# Substitutions in a minibinder against a Burkholderiales sulfurtransferase

Target sequence: MTLPYPLISAPALAERLSGDDAELRPLLLDCSFDLADPGAGERSYGQGHLPGAHYLHLDRDLADHTPPADGRSRGRHPLPPREAFAATLCRLGVTPATAVVAYDRQDAIFAARAWWMLRWLGHREVAVLDGGLPAWVAAGGALGQDVP

Starting binder sequence: MLNYSFEELEAAVKFAEKTGDGELVDEVMMELMEEYEEVKESGDEEKIEKYEKLYNYLKKFVIQMIKEAKKQ

Folding the sequences together gives this model.
């Protein structure tokens, strides 16, 4: 199933999640993060997230802080090797046909990083939830605590 | 500890915007967010205001890039 927009609304996402065919449901990525408290996003995920969403942690999943062999600085959130992120996506069950929706709880910037990293690997069937978790709740979306 | 001056970040933002290179935009956004966090902790209101403006500028560009992205 192709996603209709690179920014998907909460009502549109809810409709796609309500179908009986699991192959047609998007795989959801909760990218919530707080630079001042690196554990806060995962704690918030544990308290409630979109049903079936997987957590992606900025420092564990979307970055690689392993010191480079040449000792050069790679910035504060260096990209992981392509194969490492591809392995992460495979563990989550992402296939070339999988529609992915990333979201966070603030300004969509962490979701945008995940979105870009998927495209960086050639996975173009990916969108960001417009308005994130707050928009989902405002539209009447349910939250779960399941860890898939 | 700040890694970049405001002028260096501003130049990086404008260069990233001009190229539209997603990797560069992401790198600059992550660096800007870290610097802005440190500036907010400083309590220097004049500095906070200018970093906030730059952050909001780049954020708007990131959202627009997502809206205009091609799926194929």
């Amino acid at each position: 199933m192709t996603l209709p927009y690179p920014l998907i609304s909460a009502p549109a996402l809810a409709e796609r999640l309500s179908g009986d065919d699991a192959e047609l449901r998007p795989l959801l990525l909760d990218c919530s993060f707080d630079l001042a408290d690196p554990g806060a996003g995962e704690r918030s995920y544990g308290q409630g997230h979109l049903p079936g969403a997987h957590y992606l942690h900025l420092d564990r999943d979307l970055a690689d802080h392993t010191p480079p062999a040449d000792g050069r600085s790679r910035g504060r959130h260096p990209l992981p090797p392509r194969e490492a992120f591809a392995a992460t996506l495979c563990r989550l069950g992402v296939t070339p046909a999988t529609a992915v929706v990333a979201y966070d709880r603030q300004d969509a910037i962490f979701a945008a990083r995940a979105w870009w990293m998927l495209r960086w690997l050639g996975h173009r069937e990916v969108a960001v939830l417009d308005g994130g978790l707050p928009a989902w709740v405002a539209a009447g979306g349910a939250l779960g605590q399941d860890v898939p | 500890m700040l890694n970049y001056s405001f002028e260096e970040l501003e130049a990086a933002v404008k260069f990233a915007e001009k190229t539209g290179d997603g990797e560069l935009v992401d790198e600059v956004m992550m660096e800007l967010m870290e610097e802005y966090e440190e500036v907010k902790e400083s309590g220097d209101e004049e500095k906070i205001e200018k970093y906030e403006k730059l952050y909001n500028y780049l954020k708007k560009f990131v959202i627009q890039m997502i809206k205009e992205a091609k799926k194929q």

The target was a Burkholderiales sulfurtransferase, possibly a single domain of it. Its site combined hydrophobic residues (L35, I109, F110, W115, W116) with polar and charged ones (R76, H77, D107, R113). The 72-residue minibinder faced this surface with its second and third helices and its C-terminal loop.

All structures and binding effects here were model predictions, and experiments might show something different. Each step altered the best design so far, called the reference, and was compared with it.

## Helix 2 beside target H77

Step 1 substituted E to Y at position 34, which, per the model, probably impaired recognition of the target. Binder E34 had formed a salt bridge with target R76 and a hydrogen bond to H77 while resting against L35. The tyrosine only lay against R76, and binder V62 lost touch with target I109. The ring seemed a poor replacement for a carboxylate with two polar partners, and E34 stayed.

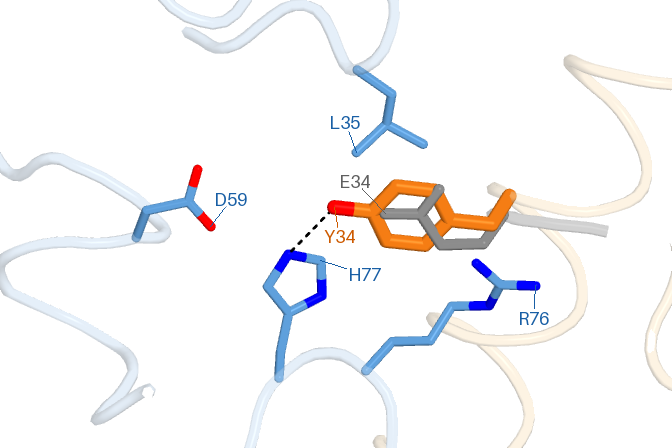
E to Y at position 34, with the old side chain in gray, the new one in orange and target L35, D59, R76 and H77 in blue. Each close-up shows one of several predicted models, with close polar atoms joined by dashes; the discussion ignores those that don't recur across predictions.

Carrying M to F at position 30, the complex in step 2 appeared about as stable as the reference in the model. Binder M30 had touched target H77 and R113, and the phenylalanine also reached L58, I109 and F110. The wider hydrophobic contact brought no clear advantage, so the substitution was not kept.

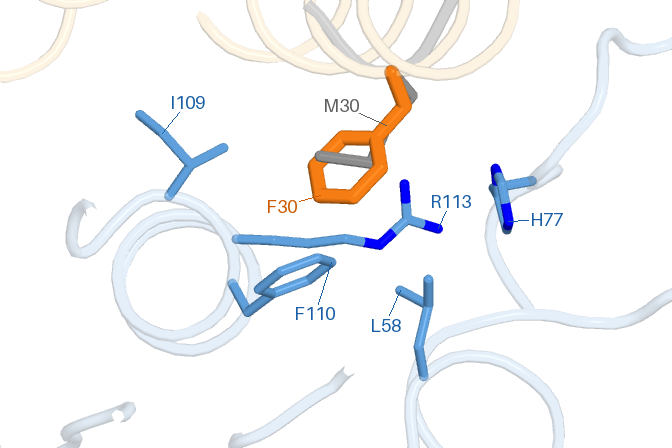
M to F at position 30, among target L58, H77, I109, F110 and R113.

## Helix 3 beside target D107 and I109

Step 3 compared K to R at position 59 with the reference, and the prediction came out better. Both side chains lay against target D107 and I109, but the lysine's salt bridge with D107 gave way to a hydrogen bond from arginine to that residue's backbone. The broad guanidinium group may have suited the shape of this loop. The R59 design became the reference.

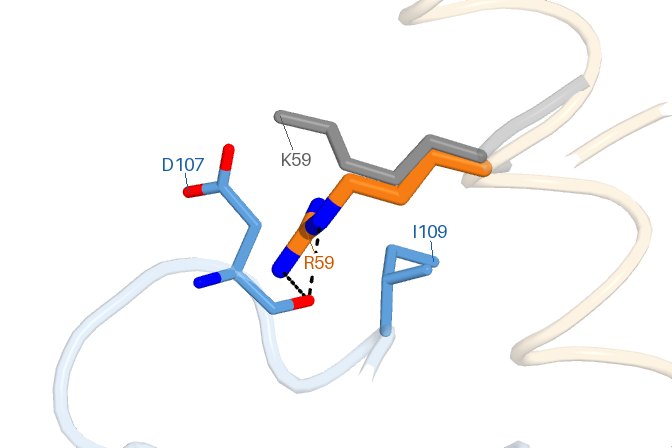
K to R at position 59, beside target D107 and I109.

Step 4 combined Y to F at position 55 with V to F at position 62, a variant one would expect to bind far more weakly. Binder Y55 had hydrogen-bonded to target D107, and both Y55 and V62 had touched target I109. The variant could not be placed reliably on the target, so its contacts were unknown. The missing hydroxyl, crowding at position 62, or both could have been responsible, and the pair was dropped.

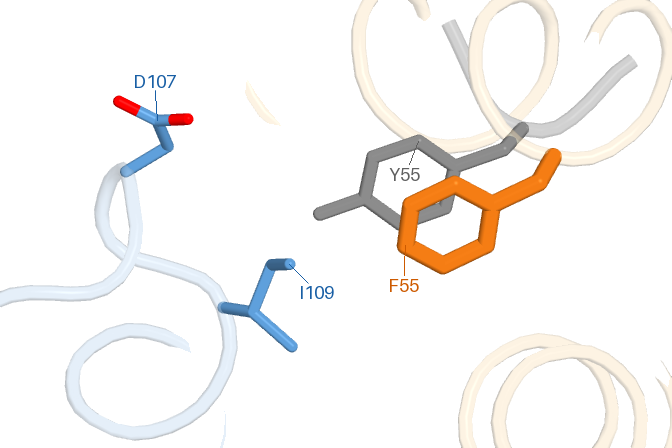
Y to F at position 55, with target D107 and I109.

## The C-terminal loop and the start of helix 2

In step 5, Q to E at position 72 left predicted affinity about level. The backbone of binder Q72 had hydrogen-bonded to target R124, whereas the glutamate only grazed that residue. A charge at the chain's end was perhaps too mobile to pair with the arginine, and the reference stood.

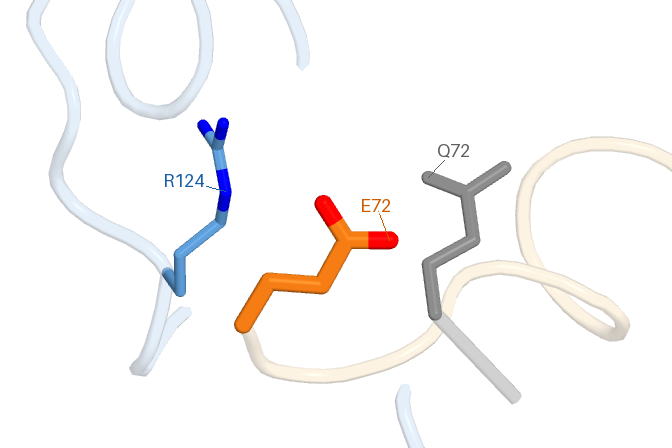
Q to E at position 72 near target R124, with the old binder laid onto the new pose.

According to the model, E to D at position 23 in step 6 probably weakened recognition. Binder E23 had stretched across target L79 and W116. Aspartate, one methylene shorter, stayed against W116 and hydrogen-bonded to it but no longer reached L79. Reach seemed to matter more than the new bond, and E23 was retained.

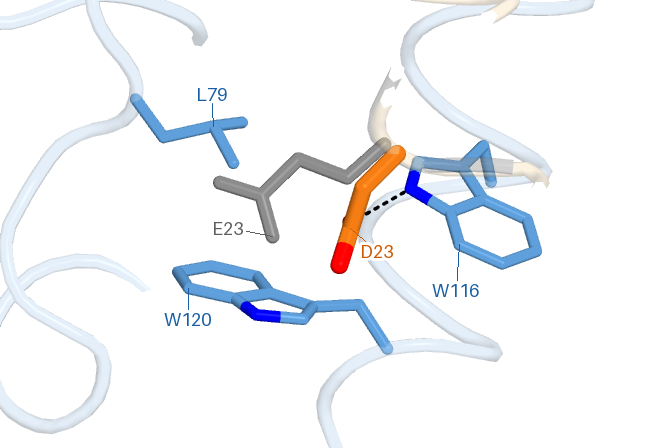
E to D at position 23, with target L79, W116 and W120.

With K to R at position 70, the modelled complex in step 7 looked as stable as the reference. Neither side chain held a lasting contact with the target, which probably explained why exchanging one positive residue for another mattered little. The lysine stayed.

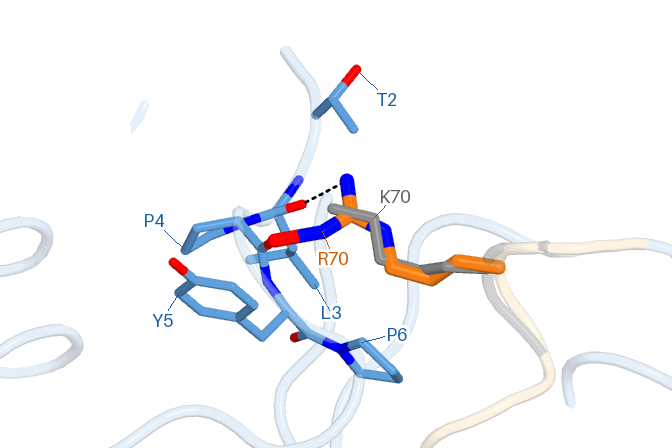
K to R at position 70, with target T2, L3, P4, Y5 and P6.

## The target's D107 and R76 loops and the binder's tail

Step 8 set Y to N at position 55 against the reference, and the prediction was far worse. Binder Y55 had lain against target D107 and I109 and hydrogen-bonded to D107, while asparagine made no persistent contact. Binder R59 also lost its bond to the D107 backbone. Although asparagine can donate hydrogen bonds, it was probably too short to do so here, and it was discarded.

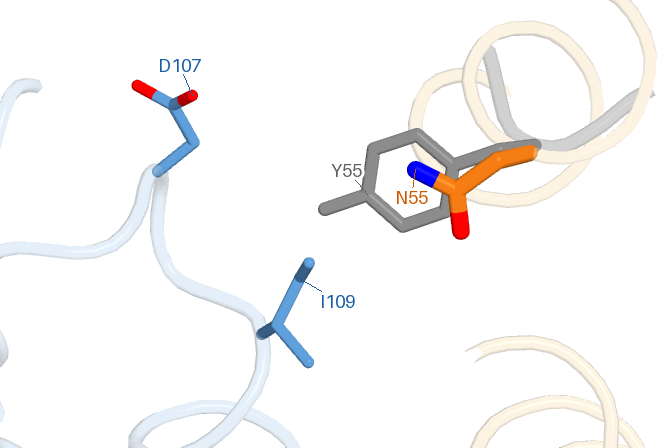
Y to N at position 55, with target D107 and I109.

The step 9 variant, with E to M at position 38 and K to P at position 70, would be expected to bind about as tightly as the reference. Binder E38 had formed a salt bridge with target R76, which the methionine scarcely reached, and binder E34 lost its own bridge to R76. The proline gained a backbone hydrogen bond to target R119 where the lysine had had no regular partner. These changes may have cancelled out or each been small, and neither substitution was kept.

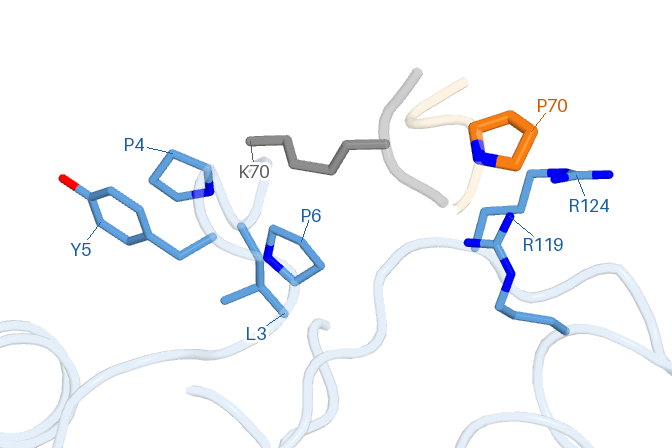
K to P at position 70, with target L3, P4, Y5, P6, R119 and R124.

Step 10, E to P at position 34 with R to K at position 59, gave a large loss in predicted affinity. Proline still touched target L35 and R76 but lacked the glutamate's bonds to R76 and H77, and it may have distorted helix 2. Lysine traded the backbone hydrogen bond to target D107 for a salt bridge, undoing step 3. Both substitutions plausibly contributed, and both were dropped.

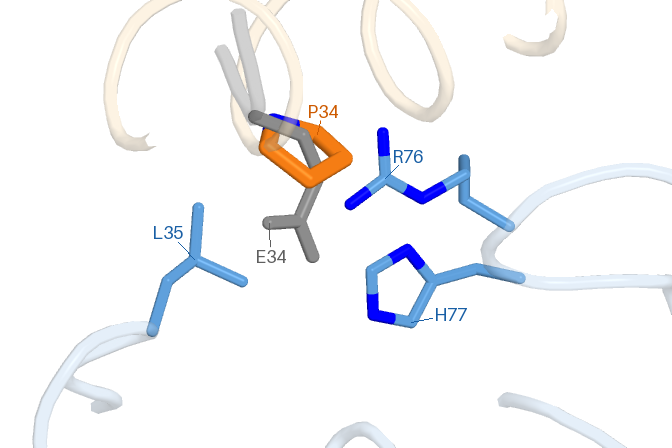
E to P at position 34, with target L35, R76 and H77.

## Around target W115, W116 and R113

Per the model, step 11, E to W at position 31 with A to Y at position 69, probably impaired recognition. Binder E31 had held target R76 through a salt bridge and a hydrogen bond to its backbone, while tryptophan found no stable partner. The tyrosine kept the alanine's contact with target W115 and added P6 and R119. The loss at R76 may have outweighed those additions, though neither substitution was tested alone. The reference stood.

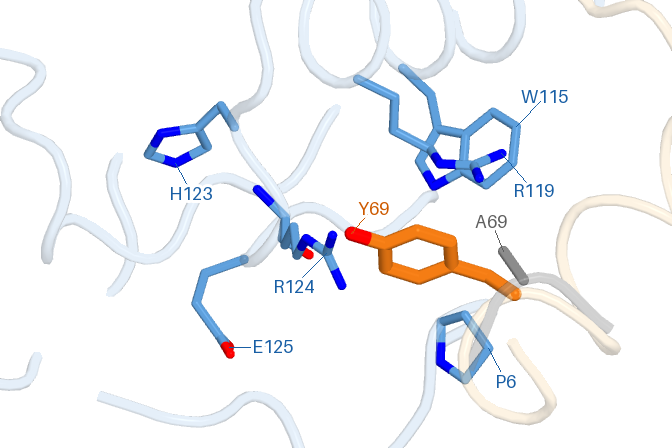
A to Y at position 69, with target residues including P6, W115 and R119.

Carrying G to M at position 22, the computed complex in step 12 appeared no more or less stable than the reference. Methionine settled against target W116, which glycine had only brushed, but binder E31 lost its hydrogen bond to the backbone of target R76. The exchange was possibly an even one, and G22 remained.

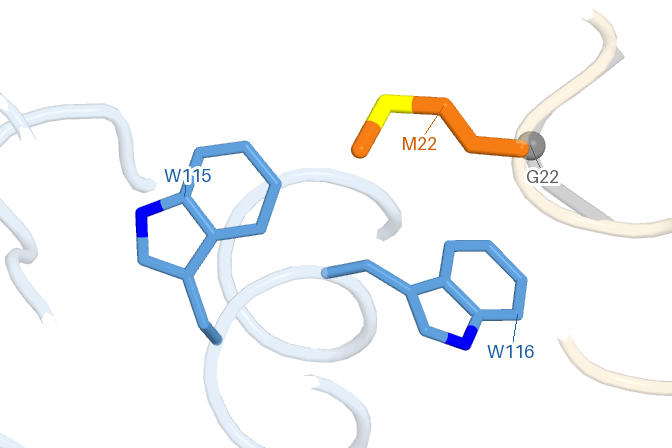
G to M at position 22, beside target W115 and W116.

Step 13 paired D to N at position 26 with M to F at position 30, and the prediction was better than for the reference. Binder D26 had formed a salt bridge with target R113, whereas asparagine only skimmed R113 and W116. Phenylalanine again added target L58, I109 and F110 to the methionine's contacts. At target R76, binder E31 gained a backbone hydrogen bond and binder E34 lost its salt bridge.

F30 alone had been neutral in step 2, before R59 was present, and N26 was never tested alone, so neither could take sole credit. Releasing target R113 may have let the ring sit more comfortably. Both substitutions entered the reference.

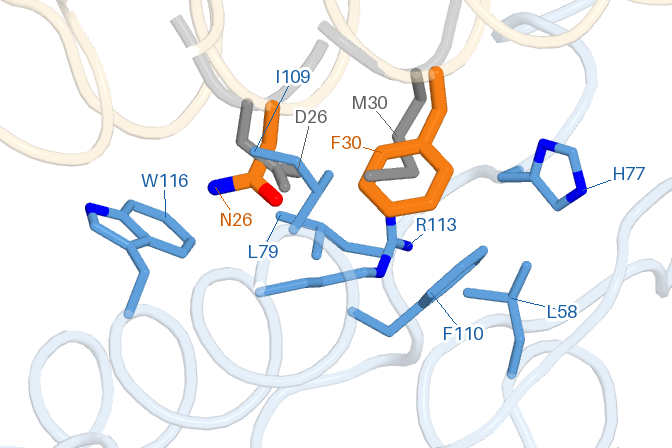
M to F at position 30 and D to N at position 26, with target L58, H77, L79, I109, F110, R113 and W116.

## Helix 2 against target L35, R76 and H77

Step 14 joined E to Y at position 34 with K to E at position 67, and one would expect the variant to bind much more weakly. Tyrosine kept the glutamate's contacts with target L35, R76 and H77 but not the hydrogen bond to H77, and binder F30 lost touch with target I109. Position 67 lay against target L7 with either charge. The contacts pointed toward position 34 without isolating it, and the pair was rejected.

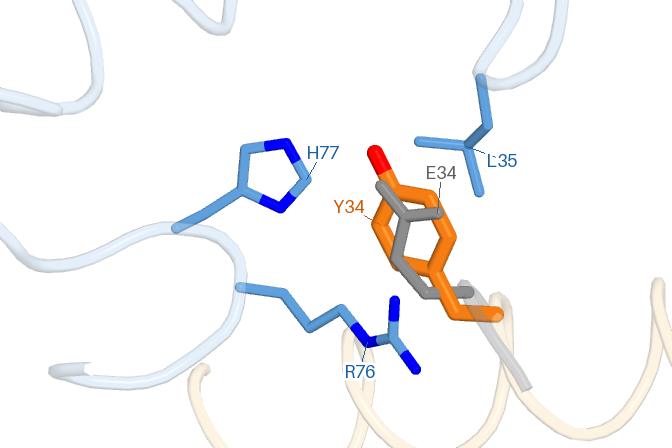
E to Y at position 34 in step 14, with target L35, R76 and H77.

In step 15, E to Y at position 34 alone produced a large drop in predicted affinity. Of the glutamate's partners, tyrosine retained only target R76, which itself lost hydrogen bonds with binder E31 and a salt bridge with binder E38. This substitution was therefore enough for a large penalty without any change at position 67, and it was not kept.

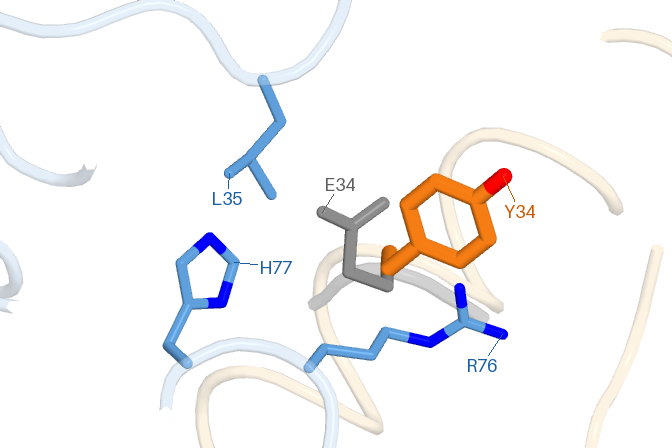
E to Y at position 34 in step 15, with target L35, R76 and H77.

Step 16 compared V to M at position 25 plus E to Y at position 34 with the reference, and the prediction was worse. Neither residue at position 25 engaged the target consistently. Tyrosine touched target L35, R76 and H77 but again lacked the hydrogen bond to H77. Binder N26 gained a hydrogen bond to target R113, which may have softened the loss, though the contacts did not show how M25 would cause that. The reference stood.

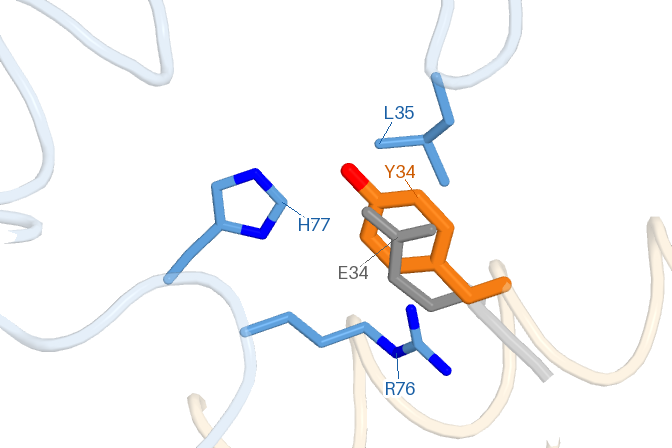
E to Y at position 34 in step 16, with target L35, R76 and H77.

## The whole interface

The best design came from step 13 and carried D to N at position 26, M to F at position 30 and K to R at position 59. It was predicted to bind better than the starting design, with a confidently modelled interface.

Final binder sequence: MLNYSFEELEAAVKFAEKTGDGELVNEVMFELMEEYEEVKESGDEEKIEKYEKLYNYLRKFVIQMIKEAKKQ

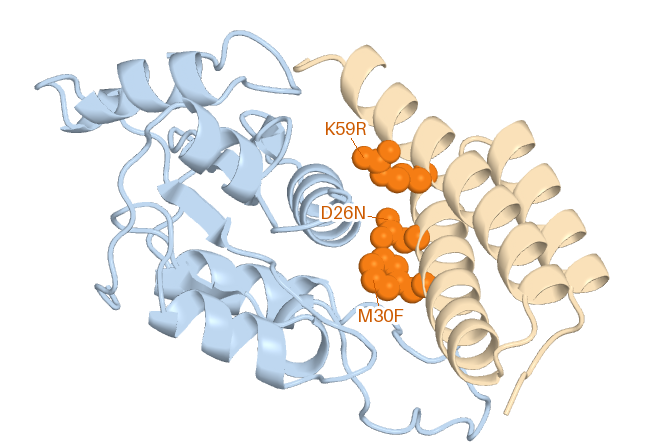
The whole final complex, with the target in pale blue, the binder in pale orange and the side chains that differ from the start as orange spheres.

The predictions favored a hydrophobic center bordered by polar side chains long enough to reach their partners. Binder M29, F30, M33 and V62 gathered around target I109, with F30 favored when accompanied by a neutral N26. Binder I66, which was never varied, covered target P6, L7, A112 and W115. Around this center, the model preferred glutamate at position 34 for its hydrogen bond to target H77, tyrosine at 55 and arginine at 59 for target D107, and glutamate at 23 to span target L79 and W116. Binder E31, E35 and E38 supplied negative charge around target R76.

The predictions argued against tyrosine at position 34 and the shorter residues tried at 23 and 55. Proline at 34, tryptophan at 31 and phenylalanine at 62 also looked unfavorable, although each was seen only in a pair. Substitutions at 22, 70 and 72 made little difference, and added contact from a larger side chain did not by itself raise predicted affinity.